Engineer: The target is an ABM domain-containing protein from Reichenbachiella: MYRVIWRYRVESERIKDFLKVYDSKGDWVQLFSKSPDYVKTELFCETETNQMFITIDYWTSKEAYQEFYKKHKKEVDLIDALGDNMTSLEERVAELMT

The starting nanobody, numbered sequentially along its chain: QVQLVESGGGLVQPGGSLRLSCAASGFISRHSAMGWFRQDPGKEREFVAALDLGSTRTAYADSVKGRFTISRDNAKNTLYLQMNNPKPEDTAVYYCARLFGPGDLGNINDVDYWGQGTQVTVSS

In silico complex, binder last:
């Protein structure tokens, strides 16, 4: 099981828009669900502020994750551009294997 | 679409310094890396340095490690290569590149946008 952890700081007036793109029914999950190797995404709000969010993306393997992004680069670029307009911070904090 | 334009090339003396710049037009996803490759005439392009935009991890070719530094100015959407203590073997055309997708830094097969190149000549 391969996990990718992202952390975001979301502009307070854009949180509703951010959730539409990044939650379990959002644009990212809809795109990733085209792969049989995609498992799920979990979205968390940090307890100390309502502007800091974490996503954990679950894939069956790192290779499947890498190949999916390369195959779908146009869609990835488009969705990521939407998020860039809503966030002041976007960072990949960790990649985990189990 | 992304366009990459290199600048800052030229003639430099051994032991001096030179800074290359790559201005990017358009959005560059944090699921990308940006990097520098170089090419001698008649040879394949070789990896020099790369920076992962999501994690800010960097990678360097062994031949430049400790001498060259890659960095980025997010506000200007500009990638830099600081070339300290250049050697005659560093003479080449230097290309800015976008490497799409999560992968190993420096894999030329992940490049989907190239700049036009800038010549660096290190005098003997």
């Amino acid at each position: 099981m391969y996990r990718v952890i992202w952390r975001y700081r979301v502009e307070s007036e854009r949180i509703k828009d951010f959730l539409k793109v990044y939650d379990s029914k959002g644009d990212w999950v809809q795109l990733f669900s085209k792969s049989p190797d995609y498992v799920k995404t979990e979205l968390f709000c940090e307890t100390e502020t309502n502007q800091m969010f974490i996503t954990i993306d679950y894939w069956t393997s790192k290779e499947a994750y890498q190949e999916f992004y390369k195959k779908h680069k146009k869609e990835v670029d488009l969705i990521d551009a939407l998020g860039d307009n809503m966030t002041s911070l976007e960072e990949r904090v960790a990649e985990l294997m189990t | 679409q992304v366009q990459l334009v290199e600048s800052g090339g030229g003639l430099v003396q051994p032991g001096g310094s030179l800074r290359l710049s790559c201005a990017a037009s358009g959005f560059i996803s944090r699921h990308s890396a940006m990097g520098w490759f170089r090419q001698d005439p008649g040879k394949e392009r070789e990896f020099v340095a790369a920076l992962d935009l999501g994690s800010t991890r960097t990678a360097y070719a062994d031949s430049v490690k400790g001498r060259f530094t890659i960095s980025r100015d997010n506000a200007k959407n500009t990638l830099y290569l600081q070339m300290n203590n250049p050697k005659p073997e560093d003479t080449a055309v230097y290309y800015c590149a976008r490497l799409f997708g999560p992968g190993d830094l420096g894999n030329i097969n992940d490049v989907d946008y190239w700049g036009q190149g800038t010549q660096v000549t290190v005098s003997s």

Analyst: All structures and changes in binding here are predictions, not measurements.

Engineer: The first candidate is D52→N in the binder's CDR2, where the aspartate forms a salt bridge with target R92.

Analyst: It ranks far worse, with no reliable binding pose predicted. Asparagine has a similar shape but no charge, so the pairing with R92 probably matters.

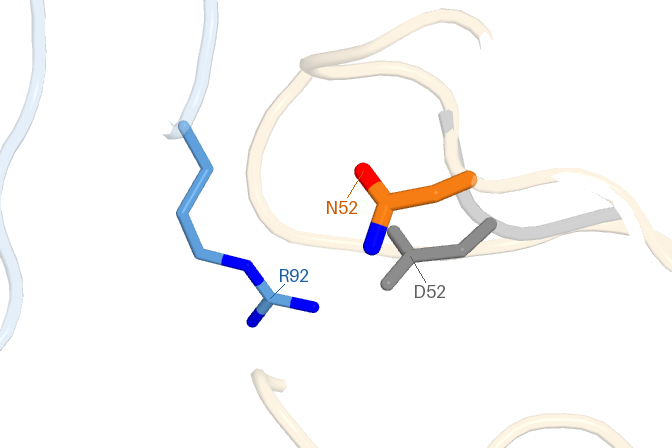
Binder D52→N near target R92, with the old side chain gray, the new one orange and target residues blue. Throughout, dashed lines are the polar contacts of just the one model drawn; the text counts only contacts that most of the models share.

Engineer: What about F100→V with G101→N in CDR3? F100 rests against target Y69, K73 and V76, while G101 grazes Y69.

Analyst: The pair comes out ahead in the prediction and is carried forward. V100 meets target K70 and K73, N101 meets Q66, and binder H31 gains a hydrogen bond to Y69. Neither substitution can be credited separately.

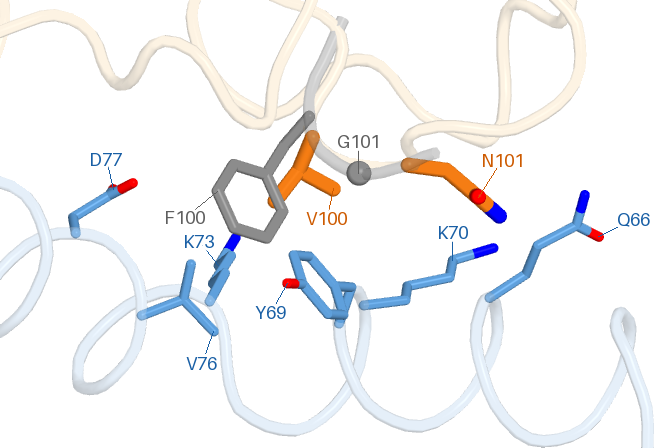
F100→V and G101→N beside target Q66, Y69, K70, K73 and V76.

Engineer: Next are R30→P in CDR1 and N101→E. R30 touches target E90 and hydrogen-bonds to D80 through its backbone; N101 touches Q66.

Analyst: This ranks worse, despite new hydrogen bonds from E101 to target Q66 and H31 to D80. Proline has no backbone NH, and position 30 loses its bond to D80, which may contribute.

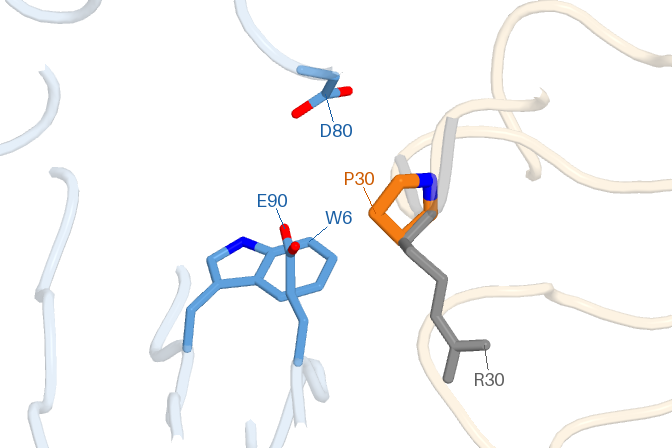
R30→P near target W6, D80 and E90.

Engineer: And D52→W with G103→H? D52 pairs with target R92, and G103, in CDR3, skims Q66.

Analyst: The candidate falls far behind, and its placement is uncertain. Losing the charge at 52 could be enough, though either bulky ring might also crowd the interface.

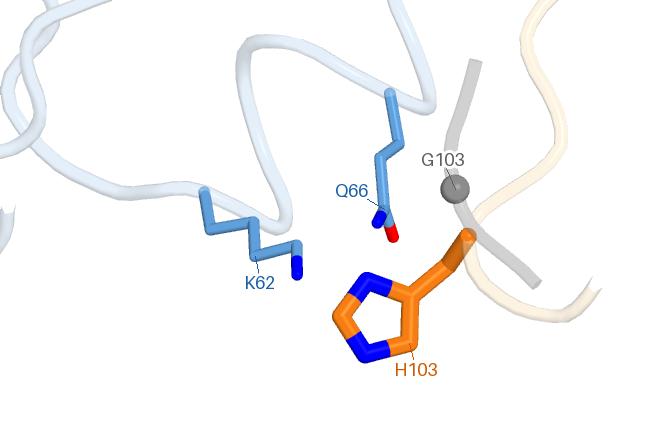
G103→H, laid onto the earlier design's pose, near target K62 and Q66.

Engineer: How does N101→D do alone, given the asparagine's contact with target Q66?

Analyst: Worse than the best design so far. D101 keeps that contact and reaches target K70, so the contacts don't explain the drop. The neutral amide seems preferable here.

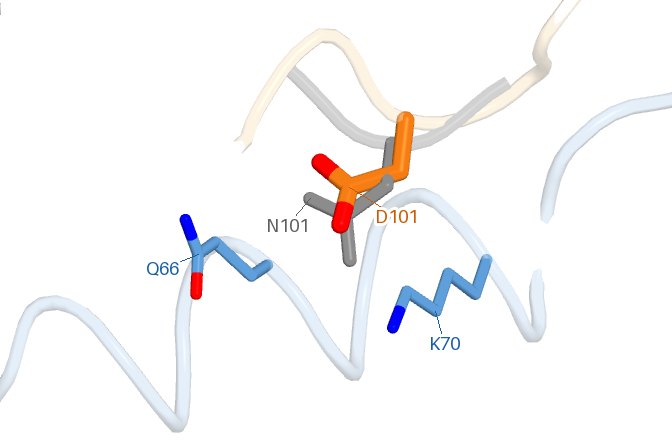
N101→D beside target Q66 and K70.

Engineer: Take V100→E with G103→E. V100 lies against target K70 and K73, and G103 hardly reaches Q66.

Analyst: They rank far worse, leaving no trustworthy pose. Nearby lysines apparently don't guarantee that acids will fit, though either substitution could be responsible.

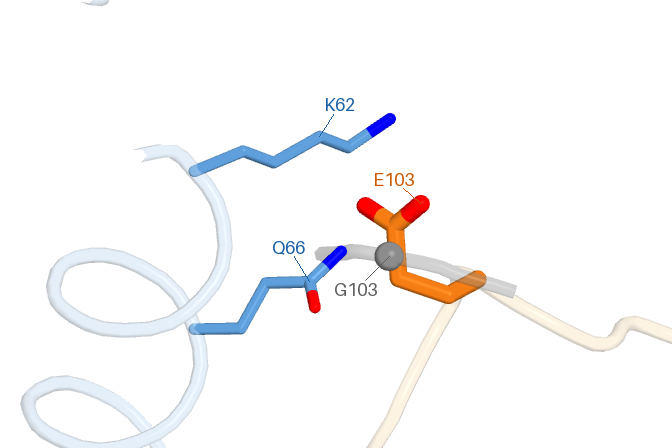
G103→E near target K62 and Q66.

Engineer: What if that same glycine, at the edge of target Q66, changes alone, as G103→L?

Analyst: It comes out behind in the prediction. Yet L103 reaches target K62, Y65, R92 and E95, and N101 gains a hydrogen bond to Q66. The loop may need glycine's flexibility or small size more than added contact.

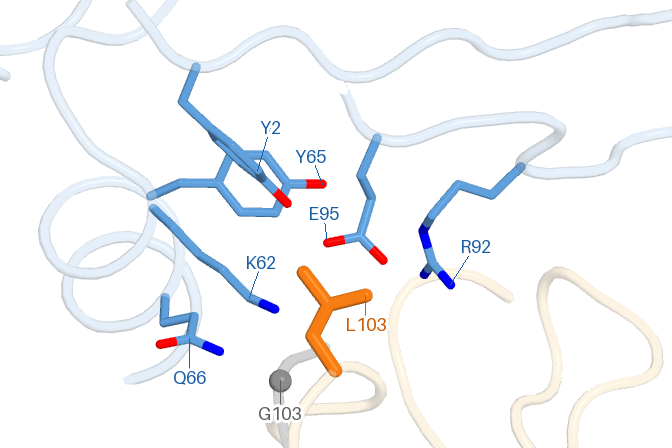
G103→L among target K62, Y65, Q66, R92 and E95.

Engineer: Now H31→V in CDR1 with P102→I in CDR3. H31 nestles among target W6, W28, Y69, V76 and D80, hydrogen-bonding to Y69 and E90. P102 brushes R92.

Analyst: This ranks far worse and has no dependable pose. Valine cannot make histidine's side-chain hydrogen bonds, and isoleucine removes proline's constraint on the loop; either could hurt.

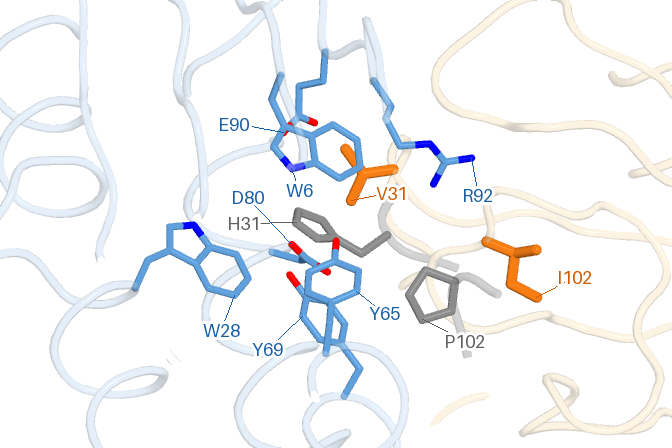
H31→V and P102→I near target W6, W28, Y65, Y69, E90 and R92.

Engineer: And H31→R alone, replacing the histidine in that largely aromatic pocket?

Analyst: Arginine comes out ahead and joins the best design so far. It keeps the packing, hydrogen-bonds to target Y8 and Y69, and forms salt bridges with D80 and E90. A long side chain with a positive tip likely suits a pocket combining rings and acids.

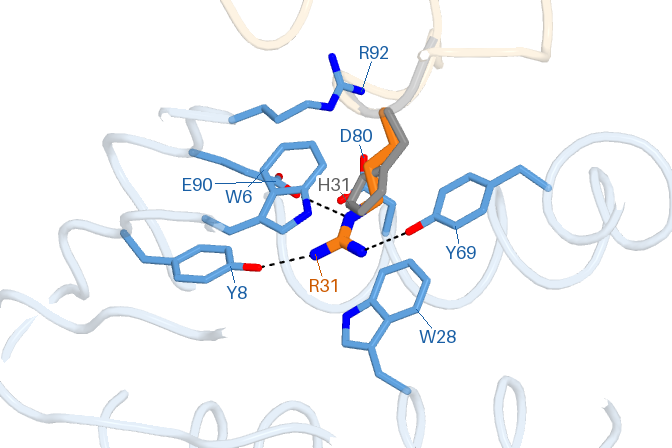
H31→R among target W6, Y8, W28, Y69, D80 and E90.

Engineer: Next, R30→K with D104→E in CDR3. R30 has its backbone bond to target D80 and contact with E90; D104 only skirts K62 and Q66.

Analyst: The ranking is essentially unchanged, so neither is kept. K30 retains the backbone bond, and E104 stays marginal to target K62. Both preserve charge, which probably limits their effect.

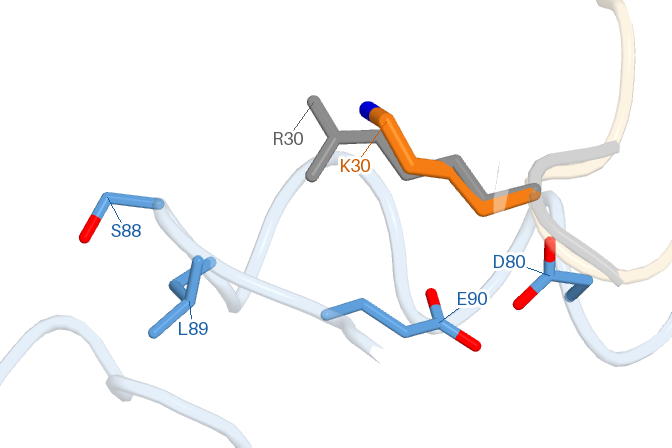
R30→K near target D80 and E90.

Engineer: What about R31→P with V100→I? R31 fills its pocket, bridging to target D80 and E90, while V100 touches K70 and K73.

Analyst: That lands far behind, without a credible pose. I suspect proline, which cannot supply arginine's reach or charge, but isoleucine's share is unknown.

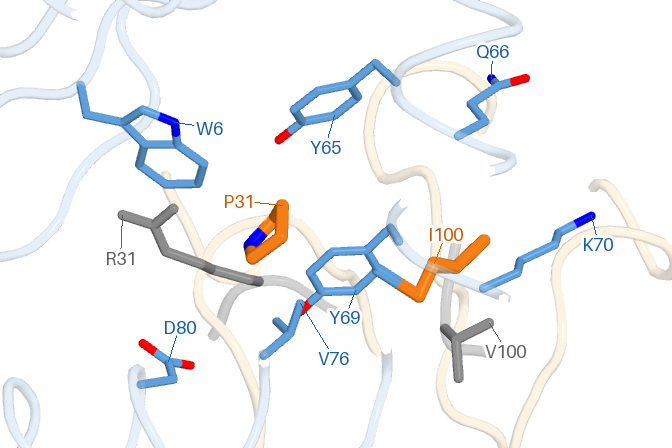
R31→P and V100→I near target W6, Y69, K70, V76 and D80.

Engineer: Consider S29→A in CDR1 and D112→E in CDR3. S29 hydrogen-bonds to target D80, and D112 forms a salt bridge with K73.

Analyst: Small as they are, together they rank far worse. A29 loses the hydrogen bond; E112 loses the salt bridge and sits near target D77, a like charge. Binder R31 also loses its bridge to D80. These polar contacts seem to need precise geometry.

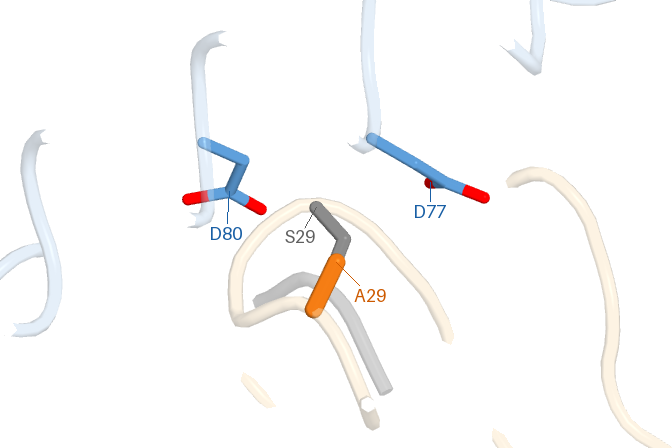
S29→A beside target D77 and D80.

Engineer: How about R30→K by itself, at the residue touching target D80 and E90?

Analyst: It ties with the best design so far and isn't adopted. Lysine keeps both contacts, and the backbone bond to D80 plausibly doesn't depend on which basic side chain is present.

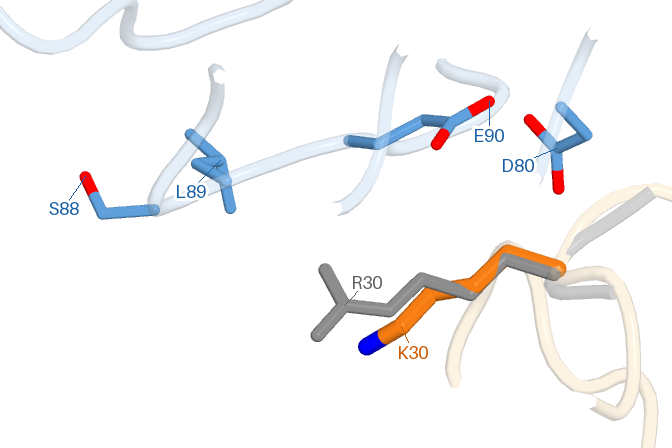
R30→K alongside target D80, S88, L89 and E90.

Engineer: Then S55→H in CDR2, where serine has only faint contact with target R92?

Analyst: Histidine ranks worse. It merely grazes target E91 and R92, while binder R31 loses contact with V76. The ring may shift the binder without adding anything useful.

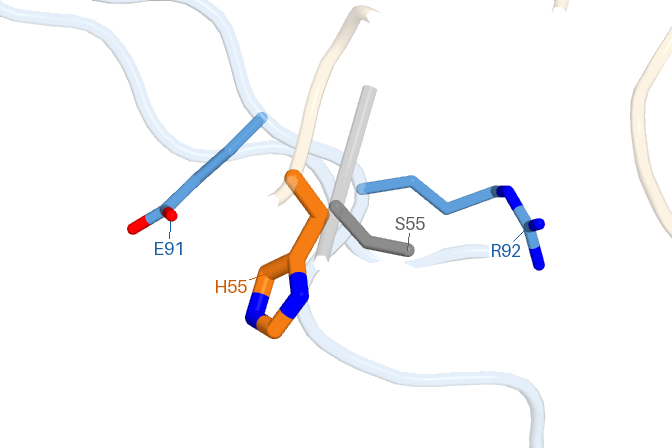
S55→H near target E91 and R92.

Engineer: Now F27→N in CDR1 with N101→H. F27 covers target D80, A81 and D84, and N101 touches Q66.

Analyst: The prediction puts this behind. N27 reaches only target A81, and R31 loses packing against D80, although H101 adds Y69. Losing the broad phenyl ring against the helix may be the cost.

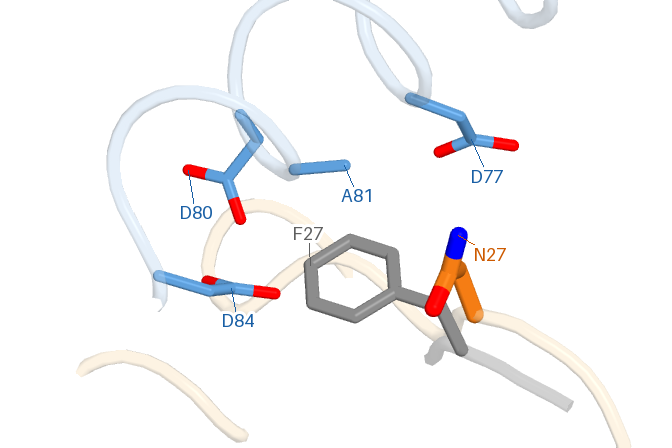
F27→N beside target D80, A81 and D84.

Engineer: What does R31→T do, given arginine's bonds to target Y8, Y69, D80 and E90?

Analyst: It ranks far worse. Threonine touches only target W6 and Y69, and binder R30 loses its backbone bond to D80. A short, neutral side chain appears unable to span the pocket.

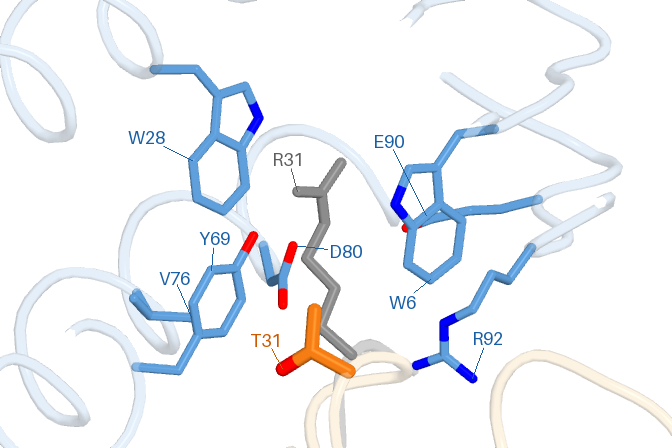
T31 from R31→T among target W6, W28, Y69, V76, D80 and E90.

Engineer: Next come V100→F and D104→E. V100 contacts target K70 and K73; D104 lies at the fringe of K62 and Q66.

Analyst: This comes out ahead, and both are carried forward. F100 spreads over target Y69, K70, K73 and V76. E104 and the P102 backbone hydrogen-bond to Q66, and N101 meets K70, though binder D110 loses its salt bridge there. The ring's coverage and glutamate's reach may both help. Phenylalanine's return also suggests that valine wasn't essential to the earlier gain.

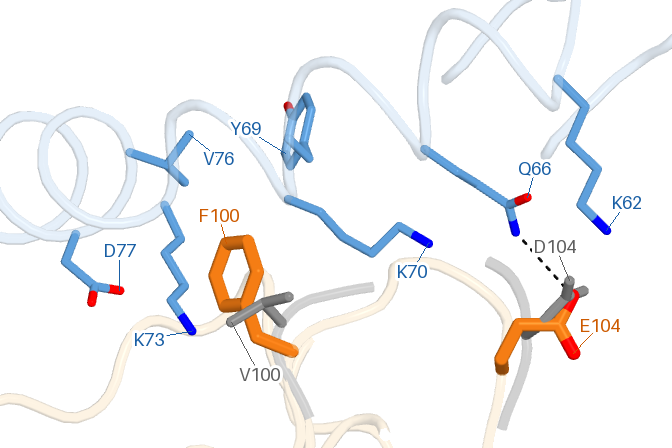
V100→F and D104→E near target Q66, Y69, K70, K73 and V76.

Engineer: And R31→W with N101→T? R31 sits in its pocket, bonded to target Y8, Y69 and D80, and N101 now touches K70.

Analyst: The pair ranks far worse. W31 contacts target W6, W28, F32, Y65, Y69 and V76 but loses the polar bonds, and T101 has no stable contact. Hydrophobic bulk probably cannot replace arginine's charged tip, though threonine may share the blame.

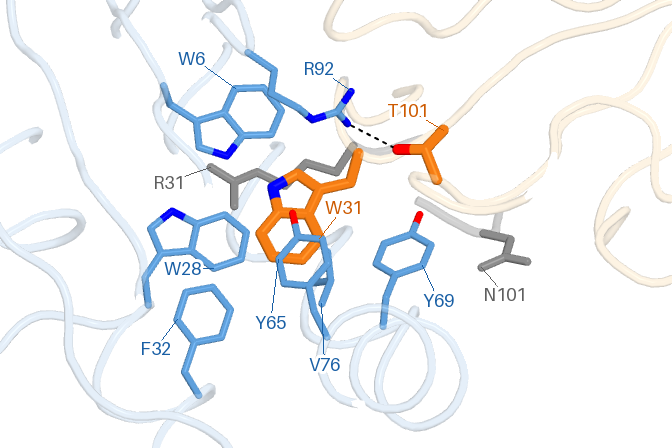
R31→W and N101→T near target W6, W28, F32, Y65, Y69 and V76.

Engineer: What about R31→H with N101→G, restoring the starting residues where R31 bonds to target Y8, Y69 and D80 and N101 meets K70?

Analyst: It comes out far behind. H31 keeps the packing without those bonds, G101 makes no lasting contact, and P102 loses its backbone bond to target Q66. Binder D110 regains its bridge to K70, apparently too little to compensate.

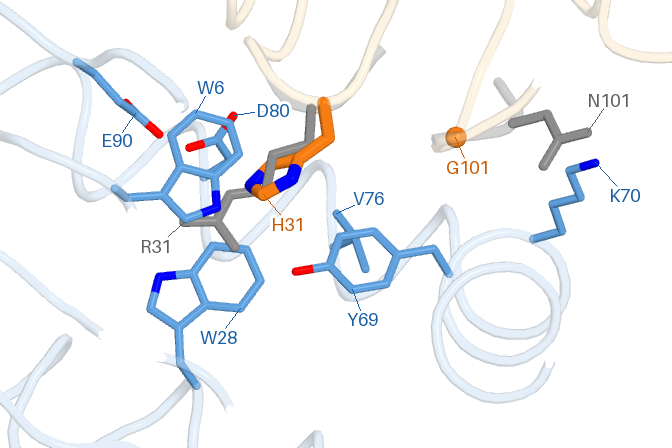
R31→H and N101→G near target W6, W28, Y69, K70 and D80.

Engineer: Which design is best overall?

Analyst: The one differing from the start by H31→R, G101→N and D104→E. It ranks far better than the starting nanobody, with a confidently predicted interface: QVQLVESGGGLVQPGGSLRLSCAASGFISRRSAMGWFRQDPGKEREFVAALDLGSTRTAYADSVKGRFTISRDNAKNTLYLQMNNPKPEDTAVYYCARLFNPGELGNINDVDYWGQGTQVTVSS

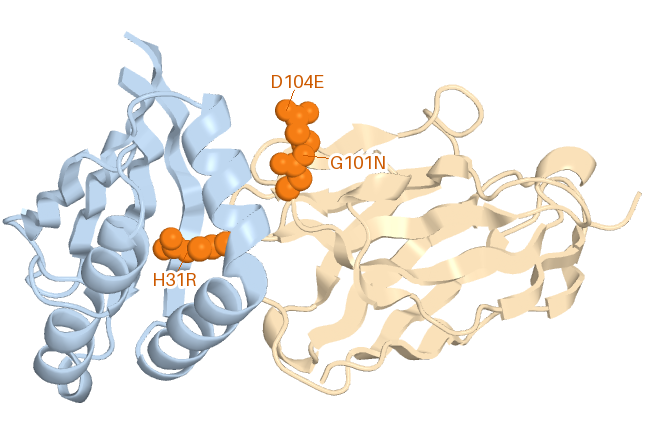
The final complex, target pale blue and binder pale orange, with side chains that differ from the start as orange spheres.

Engineer: So what does this target want from a binder?

Analyst: The predictions most clearly favor arginine at 31, packed among target W6, W28 and Y69 and paired with D80, and aspartate at 52, facing target R92. Around target D80, the favored design has an aromatic F27, the S29 hydroxyl and a backbone NH at 30, where arginine or lysine serves. In CDR3, it lays F100 against the target's Y69 helix, keeps a neutral N101, bonds P102 and E104 to Q66, and pairs R98 with D77 and D112 with K73. Several of these preferences rest only on contacts or paired substitutions.

The predictions argue against removing the charge at 31 or 52, enlarging G103 or S55, and putting an acid at 101. Extra contact alone is not enough to improve predicted binding.